Student: Which surface of the target does this antibody Fv cover? The target is a HicB-like antitoxin domain-containing protein from the Terrabacteria group.

Target sequence: MQKITSNLPLSYYMELKYQIILIPDPSGGYVATIEELPGCLSQGDSIEEALDNIAEAKELWLECTYENKQEIELPRTSGNFERYIIRYI

Starting Fv: VH: EVQLVESGGGLVQPGGSLRLSCAASGFTLSINGMHWVRQAPGKGLEWVAGIIPKGGRTYYADSVKGRFTISADTSKNTAYLQMNSLRAEDTAVYYCARPENGQSGILEYWGQGTLVTVSS VL: DIQMTQSPSSLSASVGDRVTITCRASQDSYFGVAWYQQKPGKAPKLLISWYDKLQSGVPSRFSGSGSGTDFTLTISSLQPEDFATYYCQQSGYDSSTFGQGTKVEIK

The predicted pose of the binder on its target:
């Protein structure tokens, strides 16, 4: 079921600060994900590359979801800056 | 309503070329992207290519890399698959499909397919 | 390339049966696993995305599970309209692989 999430502009969502989860890959490099945004994923050979790639993925994810009038979950943690954690599995 | 309509399939000789079209409506192709998946007669699904026109990103299966080119005309909301150096094993129904949001490659909407037959 | 091995390749079952289809990926993936249903002469239909997310309009008798390299589609009580071929898919950042398919037939 699709829901219209808000009358707020896309720029509002683009400025939200989500926590980024980095997952080291056993073969090397990192997978990056944003838990609140299902399907927002990237990878890179380094932390810097993975963070750059997830920033691009987030932009596309938000733009696509916003245009399709689907729900956008707000960041679960409050803060004024973007941060990341490394999760070992 | 999301709709995807493939066209351009047909009979072609080995070594020949063919261009498939996927006309999209009900969404903006430039930010949603498009994929091609094929199914040989009596066989399973095989992913072929994907494009996200914003940013110019394209991706290909190894089986078609160097021979096929995916592209889009965002002013016409239409994606294309240029198929060159065709081989008998390229014979299949070709579907275009729109991915879910994100770069997952999970395909939410599908066209009805267009048949490509590569035969002498 | 990631390989997806789907089993069984076919099965026969009666209406009301519990049906389980499995897929194994050659590598652990974090990019998602999906399940599709395809009836003869029709395009595939997305049933489940991201391991276990049921798509809108898909009956709740369908469920997905799994992690790492082993994934399962379950139909809790098979209905006449469920006789079809099922495909798993593992997507990647810049690639995608489908399983070979499982044909579910009426016994």
């Amino acid at each position: 079921m699709q829901k219209i999430t808000s009358n707020l502009p896309l720029s509002y969502y683009m400025e939200l600060k989500y926590q980024i989860i980095l997952i080291p890959d056993p073969s090397g490099g990192y997978v990056a994900t944003i838990e609140e945004l299902p399907g927002c994923l990237s990878q890179g050979d380094s932390i810097e590359e993975a963070l750059d790639n997830i920033a691009e993925a987030k932009e596309l994810w938000l733009e696509c979801t916003y245009e399709n009038k689907q729900e956008i979950e707000l960041p679960r943690t409050s803060g004024n800056f973007e941060r990341y954690i490394i999760r070992y599995i | 309503e999301v709709q995807l309509v493939e066209s351009g399939g047909g009979l072609v000789q080995p070594g020949g070329s063919l261009r498939l079209s996927c006309a999209a409506s009900g969404f903006t192709l430039s930010i949603n992207g498009m994929h091609w998946v094929r199914q040989a007669p009596g066989k399973g699904l095989e992913w072929v290519a994907g494009i996200i026109p914003k940013g110019g990103r394209t991706y290909y299966a190894d089986s078609v890399k160097g021979r096929f080119t995916i592209s889009a005309d965002t002013s016409k909301n239409t994606a294309y698959l240029q198929m060159n150096s065709l081989r008998a094993e390229d014979t299949a129904v070709y579907y275009c499909a729109r991915p879910e949001n994100g770069q997952s490659g999970i395909l939410e909407y599908w066209g009805q397919g267009t048949l490509v037959t590569v035969s002498s | 390339d990631i390989q997806m091995t789907q089993s069984p390749s076919s099965l026969s079952a009666s209406v009301g049966d519990r049906v389980t289809i499995t897929c194994r990926a050659s590598q652990d993936s974090y990019f998602g696993v999906a399940w599709y249903q395809q009836k003869p002469g029709k395009a595939p239909k997305l049933l489940i995305s991201w391991y276990d997310k049921l798509q809108s309009g898909v009956p709740s008798r369908f469920s997905g599970s799994g992690s790492g390299t082993d994934f399962t589609l379950t139909i809790s009580s098979l209905q006449p309209e469920d006789f079809a071929t099922y495909y798993c898919q593992q997507s990647g950042y810049d690639s995608s692989t489908f399983g070979q398919g499982t044909k579910v037939e009426i016994k």

Tutor: The heavy chain (HC) covers a helix where E56, E59, E63 and E67 border the nonpolar L60, W61 and C64. The light chain (LC) covers strand residues V31 and L41 to Q43. Binder residues carry a chain label, target residues have none, and numbering is sequential along each chain. Every structure and change in binding here is computed, not measured.

Student: What does HC N32W do in the first round?

Tutor: Computed binding goes up sharply. The asparagine, in the first HC loop, hydrogen-bonds to N68. Tryptophan rests against C64 and N68 and hydrogen-bonds to E67, so its broad ring and NH donor probably suit this mixed surface. HC K54 also gains a salt bridge to E59. This becomes the baseline.

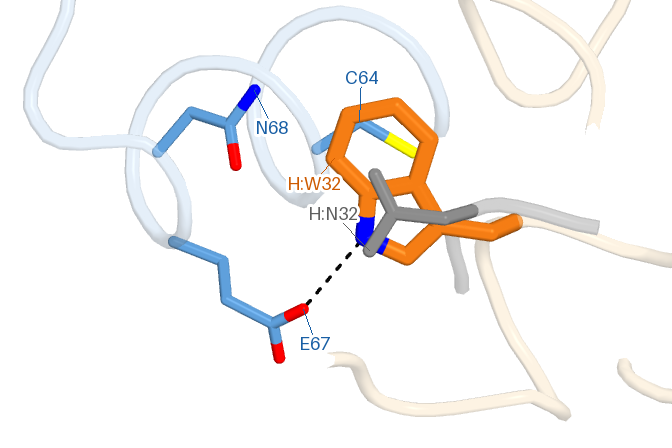
HC N32W beside C64, E67 and N68, with the old side chain gray, the new one orange and target residues blue. These views use one predicted model apiece and draw its polar contacts as dashes; the discussion ignores those that don't recur across predictions.

Student: What about HC W32Y+K54M+G102Q+Q103M?

Tutor: That is a far poorer predicted binder, with no reliable pose. It removes the new tryptophan and the lysine that pairs with E59 and E63. Either loss could matter, but the replacements cannot be separated.

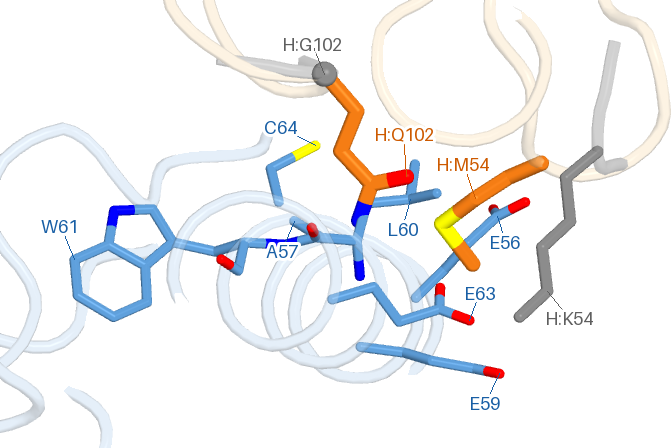
HC K54M+G102Q overlaid on the baseline pose, near E59, L60, E63 and C64.

Student: And HC T28V+I31L with LC Y30R+Y93W?

Tutor: The set is expected to hurt badly, and its placement is uncertain. Valine lacks the hydroxyl that HC T28 offers E67. The other replacements may disturb packing on the helix and strands.

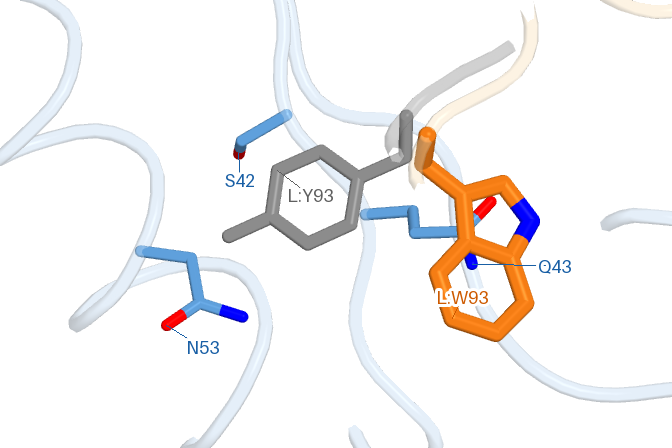
LC Y93W superimposed on the baseline pose, beside S42, Q43 and N53.

Student: How does HC R57K fare?

Tutor: Computed binding goes down. Arginine, in the second HC loop, forms a salt bridge with E56, while lysine here holds no lasting contact. The charge is unchanged, so arginine's reach and forked tip may secure the pairing more easily.

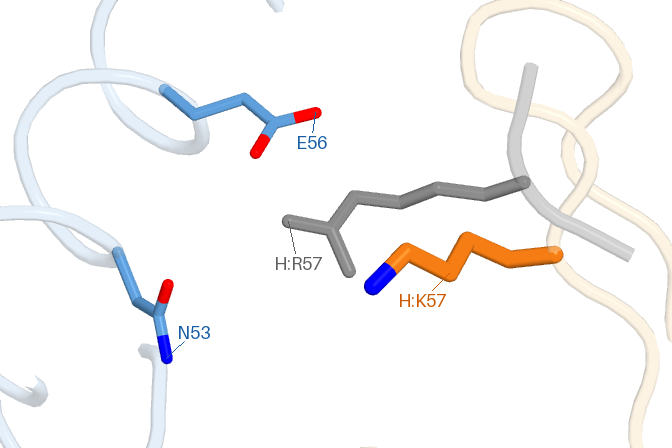
HC R57K with N53 and E56.

Student: What happens with LC F31Y?

Tutor: It is expected to be a weaker binder. Phenylalanine, in the first LC loop, lies against L41, S42 and Q43. Tyrosine trades that packing for a hydrogen bond to Q43, apparently a poor exchange even though LC Y30 gains contact with I89.

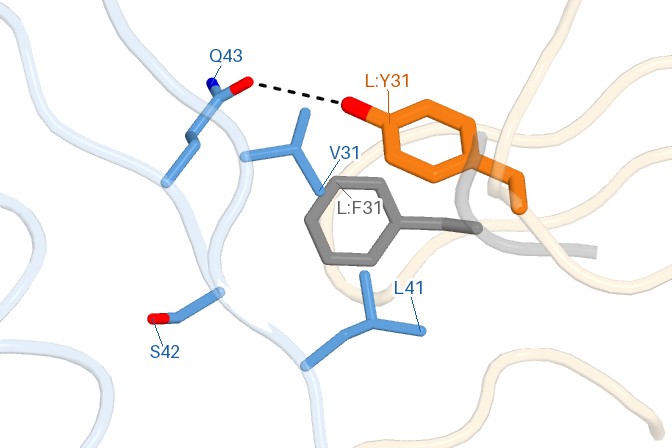
LC F31Y among V31, L41, S42 and Q43.

Student: And a round with HC I31S+R57K+N101A+G102R?

Tutor: Computed binding drops steeply, and no trustworthy pose emerges. In the baseline, HC I31 touches L60, E63 and C64, and HC N101 touches W61. Shrinking both may lose packing, while HC R102 may crowd the space beside C64.

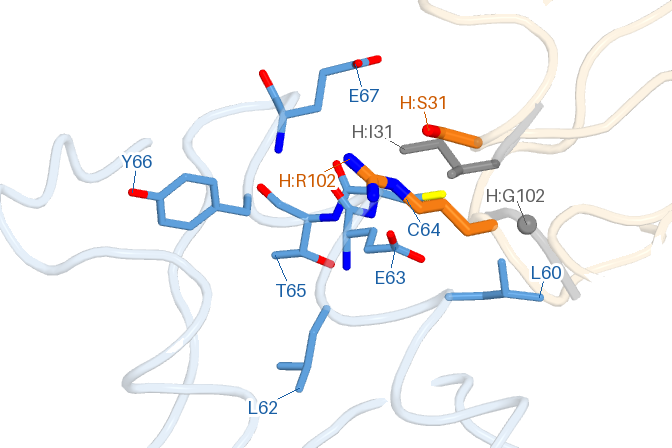
HC I31S+G102R overlaid on the baseline pose, near L60, E63, C64 and E67.

Student: What comes of HC F27Y+W32M+K54Y+Q103I?

Tutor: A much weaker binder is expected. The new contacts are too uncertain to read, but methionine lacks tryptophan's donor for E67, and tyrosine lacks lysine's charge for E59 and E63. Both are plausible costs.

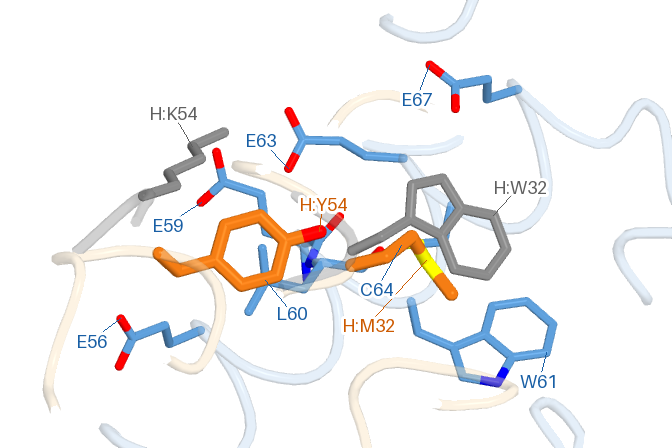
HC K54Y+W32M placed on the baseline pose, alongside E59, E63, C64 and E67.

Student: How about LC F31S?

Tutor: It is expected to hurt. Serine keeps no stable contact where the ring covers L41, S42 and Q43. Together with the tyrosine result, this suggests a preference for a large, wholly nonpolar side chain.

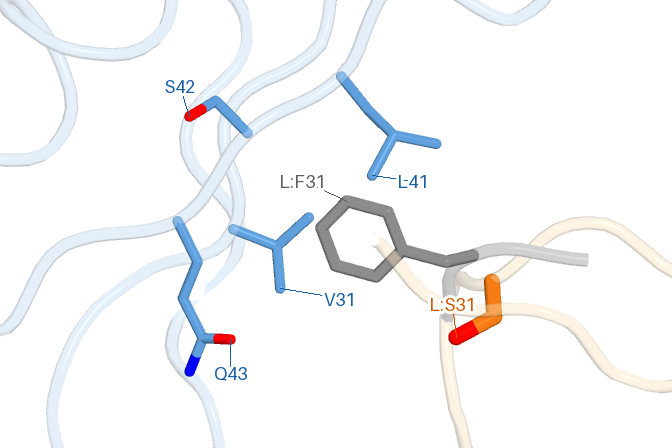
LC F31S facing V31, L41, S42 and Q43.

Student: Where does HC F27R+I31K+K54Y+R57Y lead?

Tutor: To a far poorer predicted binder, which cannot be placed with confidence. The tyrosines remove the charges that pair with E56, E59 and E63. Positive charges added in the first loop do not rescue the set, which suggests that where a charge sits matters.

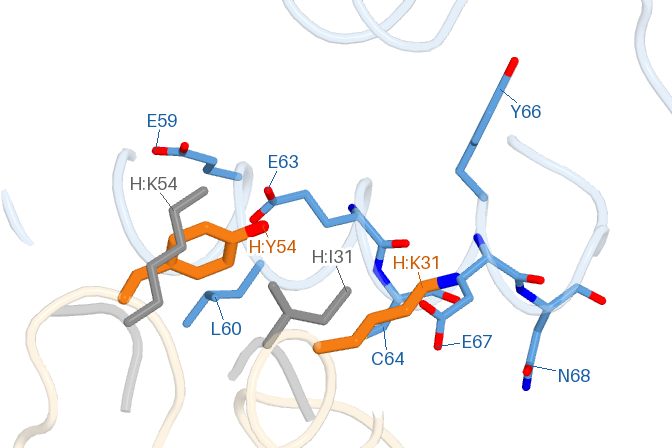
HC K54Y+I31K overlaid on the baseline pose, near E59, L60, E63 and C64.

Student: What does HC G55Y+P99G+N101P+Q103V do?

Tutor: It gives a better predicted binder and becomes the baseline. Where glycine only grazes E56, HC Y55 lies against E56 and L60 and hydrogen-bonds to E59. In the third loop, HC P101 keeps the W61 contact and adds C64, HC V103 keeps A57 but loses L60, and HC position 99 stays off the target. HC I31 also loses L60. The added tyrosine and proline contacts may outweigh those losses, though no replacement is tested alone.

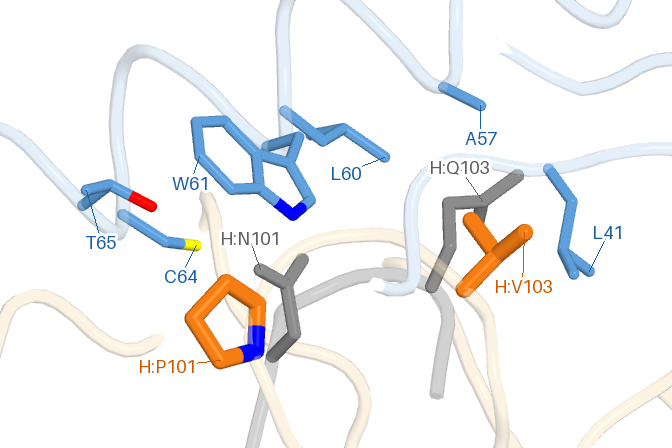
HC N101P+Q103V beside A57, L60, W61 and C64.

Student: And HC G33I with LC Q55E+S91G+G92K?

Tutor: The set is expected to help, and all four join the baseline. None of the old residues holds a lasting contact, and of the new ones only LC K92 does, hydrogen-bonding to Q43. Its neighbors LC Y93 and LC D94 also gain hydrogen bonds to Q43, while LC Y93 loses S42 and HC P101 loses W61. Glutamine can both donate and accept, so this polar network may explain the gain, but the other replacements could contribute by reshaping loops.

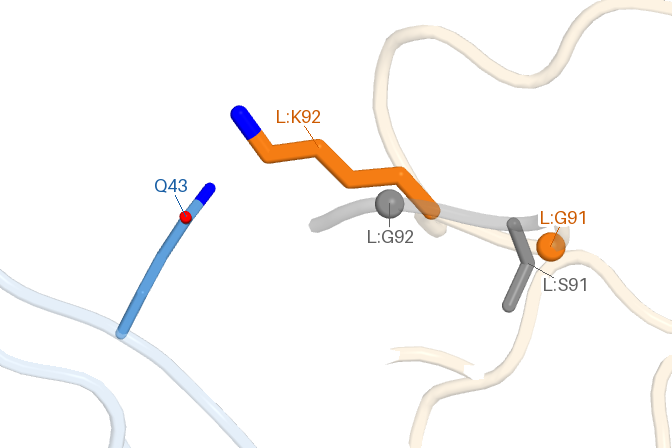
LC G92K+S91G near Q43.

Student: How does HC W32Y+P53A+R57T+V103P compare?

Tutor: Computed binding goes down. HC Y32 still touches C64 but hydrogen-bonds to N68 instead of E67, and HC T57 gives up the E56 salt bridge. HC P103 keeps A57, and HC position 53 remains out of contact. Elsewhere, HC K54 loses L60, and LC Y93 exchanges Q43 for S42. The lost polar pairings probably share the cost.

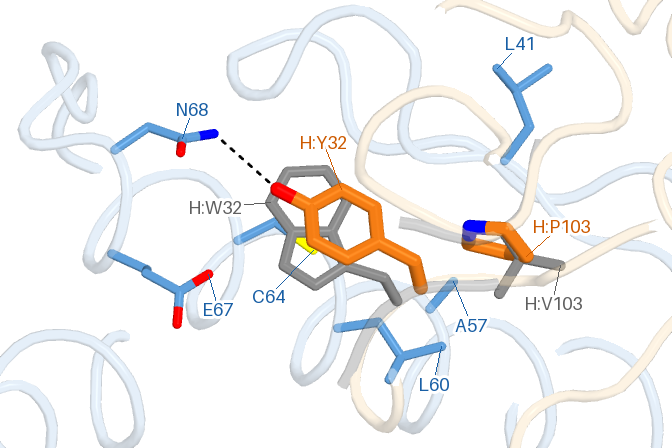
HC W32Y+V103P with A57, C64, E67 and N68.

Student: What about HC I52M+K54N+R57K+P101I?

Tutor: It is expected to be a much weaker binder. The pose shifts, HC M52 loses isoleucine's contact with L60, and HC N54 merely brushes E63 where lysine pairs with E59 and E63. LC Y93 also leaves Q43. This time HC K57 does reach E56, as well as N53, and HC I101 stays against C64, but those contacts apparently cannot offset the losses.

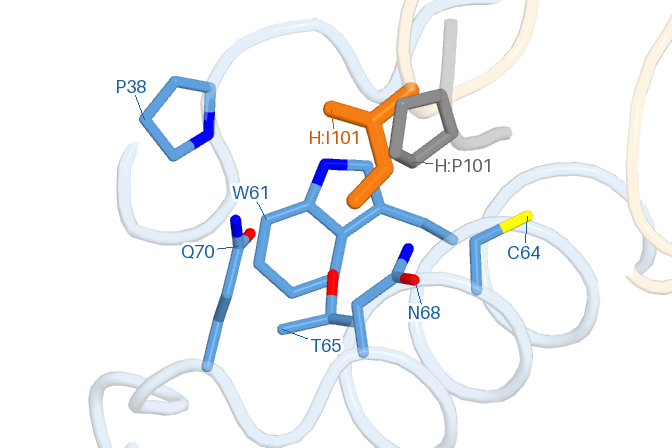
HC P101I near W61, C64, T65 and N68.

Student: And a round with HC F27Y+T28Q+K54S and LC F31Y?

Tutor: Computed binding falls a long way. HC S54 loses the lysine's salt bridges, HC Y27 loses a faint touch on E67, and HC Q28 keeps hold of E67 but without the backbone hydrogen bond. LC Y31 stays against V31 and L41 but trades its packing on S42 and Q43 for a hydrogen bond to Q43. LC K92 and LC Y93 lose their bonds to Q43, perhaps through competition. Both chains may contribute to the drop.

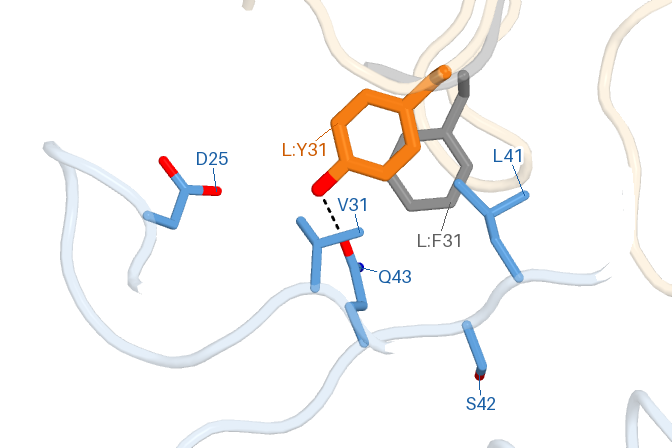
LC F31Y alongside D25, V31, L41, S42 and Q43.

Student: What does LC Y30S do?

Tutor: Predicted binding is about the same, so the baseline keeps its tyrosine. The ring touches V31 and I89, while serine touches only V31. The I89 contact seems to add little.

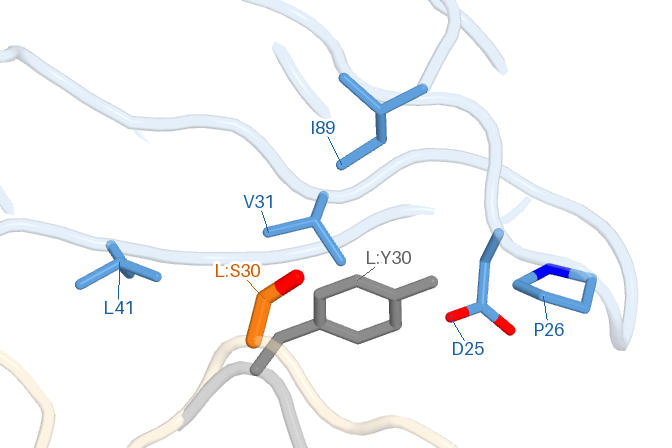
LC Y30S with D25, P26, V31 and I89.

Student: Which design comes out best overall?

Tutor: The one carrying HC N32W+G33I+G55Y+P99G+N101P+Q103V and LC Q55E+S91G+G92K. It is a far better predicted binder than the starting Fv, with a confidently modelled interface.

Final Fv: VH: EVQLVESGGGLVQPGGSLRLSCAASGFTLSIWIMHWVRQAPGKGLEWVAGIIPKYGRTYYADSVKGRFTISADTSKNTAYLQMNSLRAEDTAVYYCARGEPGVSGILEYWGQGTLVTVSS VL: DIQMTQSPSSLSASVGDRVTITCRASQDSYFGVAWYQQKPGKAPKLLISWYDKLESGVPSRFSGSGSGTDFTLTISSLQPEDFATYYCQQGKYDSSTFGQGTKVEIK

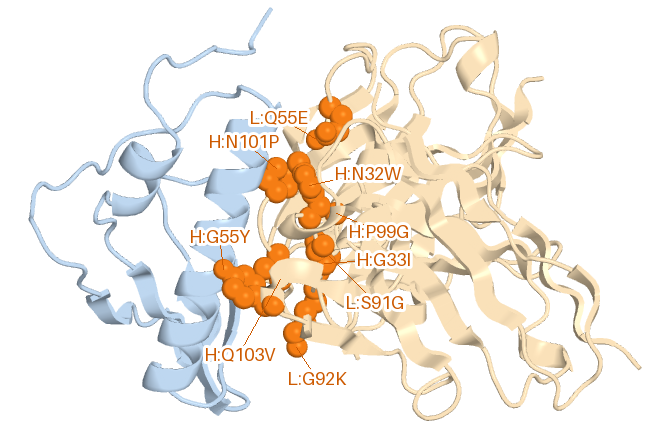
The final complex, with the target pale blue, the binder pale orange and side chains that differ from the start as orange spheres.

Student: So what does this target want from a binder?

Tutor: On the helix, the predictions favor nonpolar cover bordered by donors and positive charges. Tryptophan at HC 32, against C64, E67 and N68, is the clearest single gain, and arginine is preferred at HC 57 for E56. Support for the other helix contacts comes only from combined replacements: HC K54 pairing with E59 and E63, HC T28 bonding to E67, and HC I31, HC I52, HC Y55, HC P101 and HC V103 covering the stretch around A57, L60 and C64.

On the strands, they favor phenylalanine at LC 31, with hydrogen-bonding partners for Q43 at LC 92 to 94. LC W50 covers G39 and L41 but is never varied, and LC 30 tolerates a small residue. The predictions argue against tyrosine or serine at LC 31, lysine at HC 57, and combinations that strip positive charge from the second HC loop.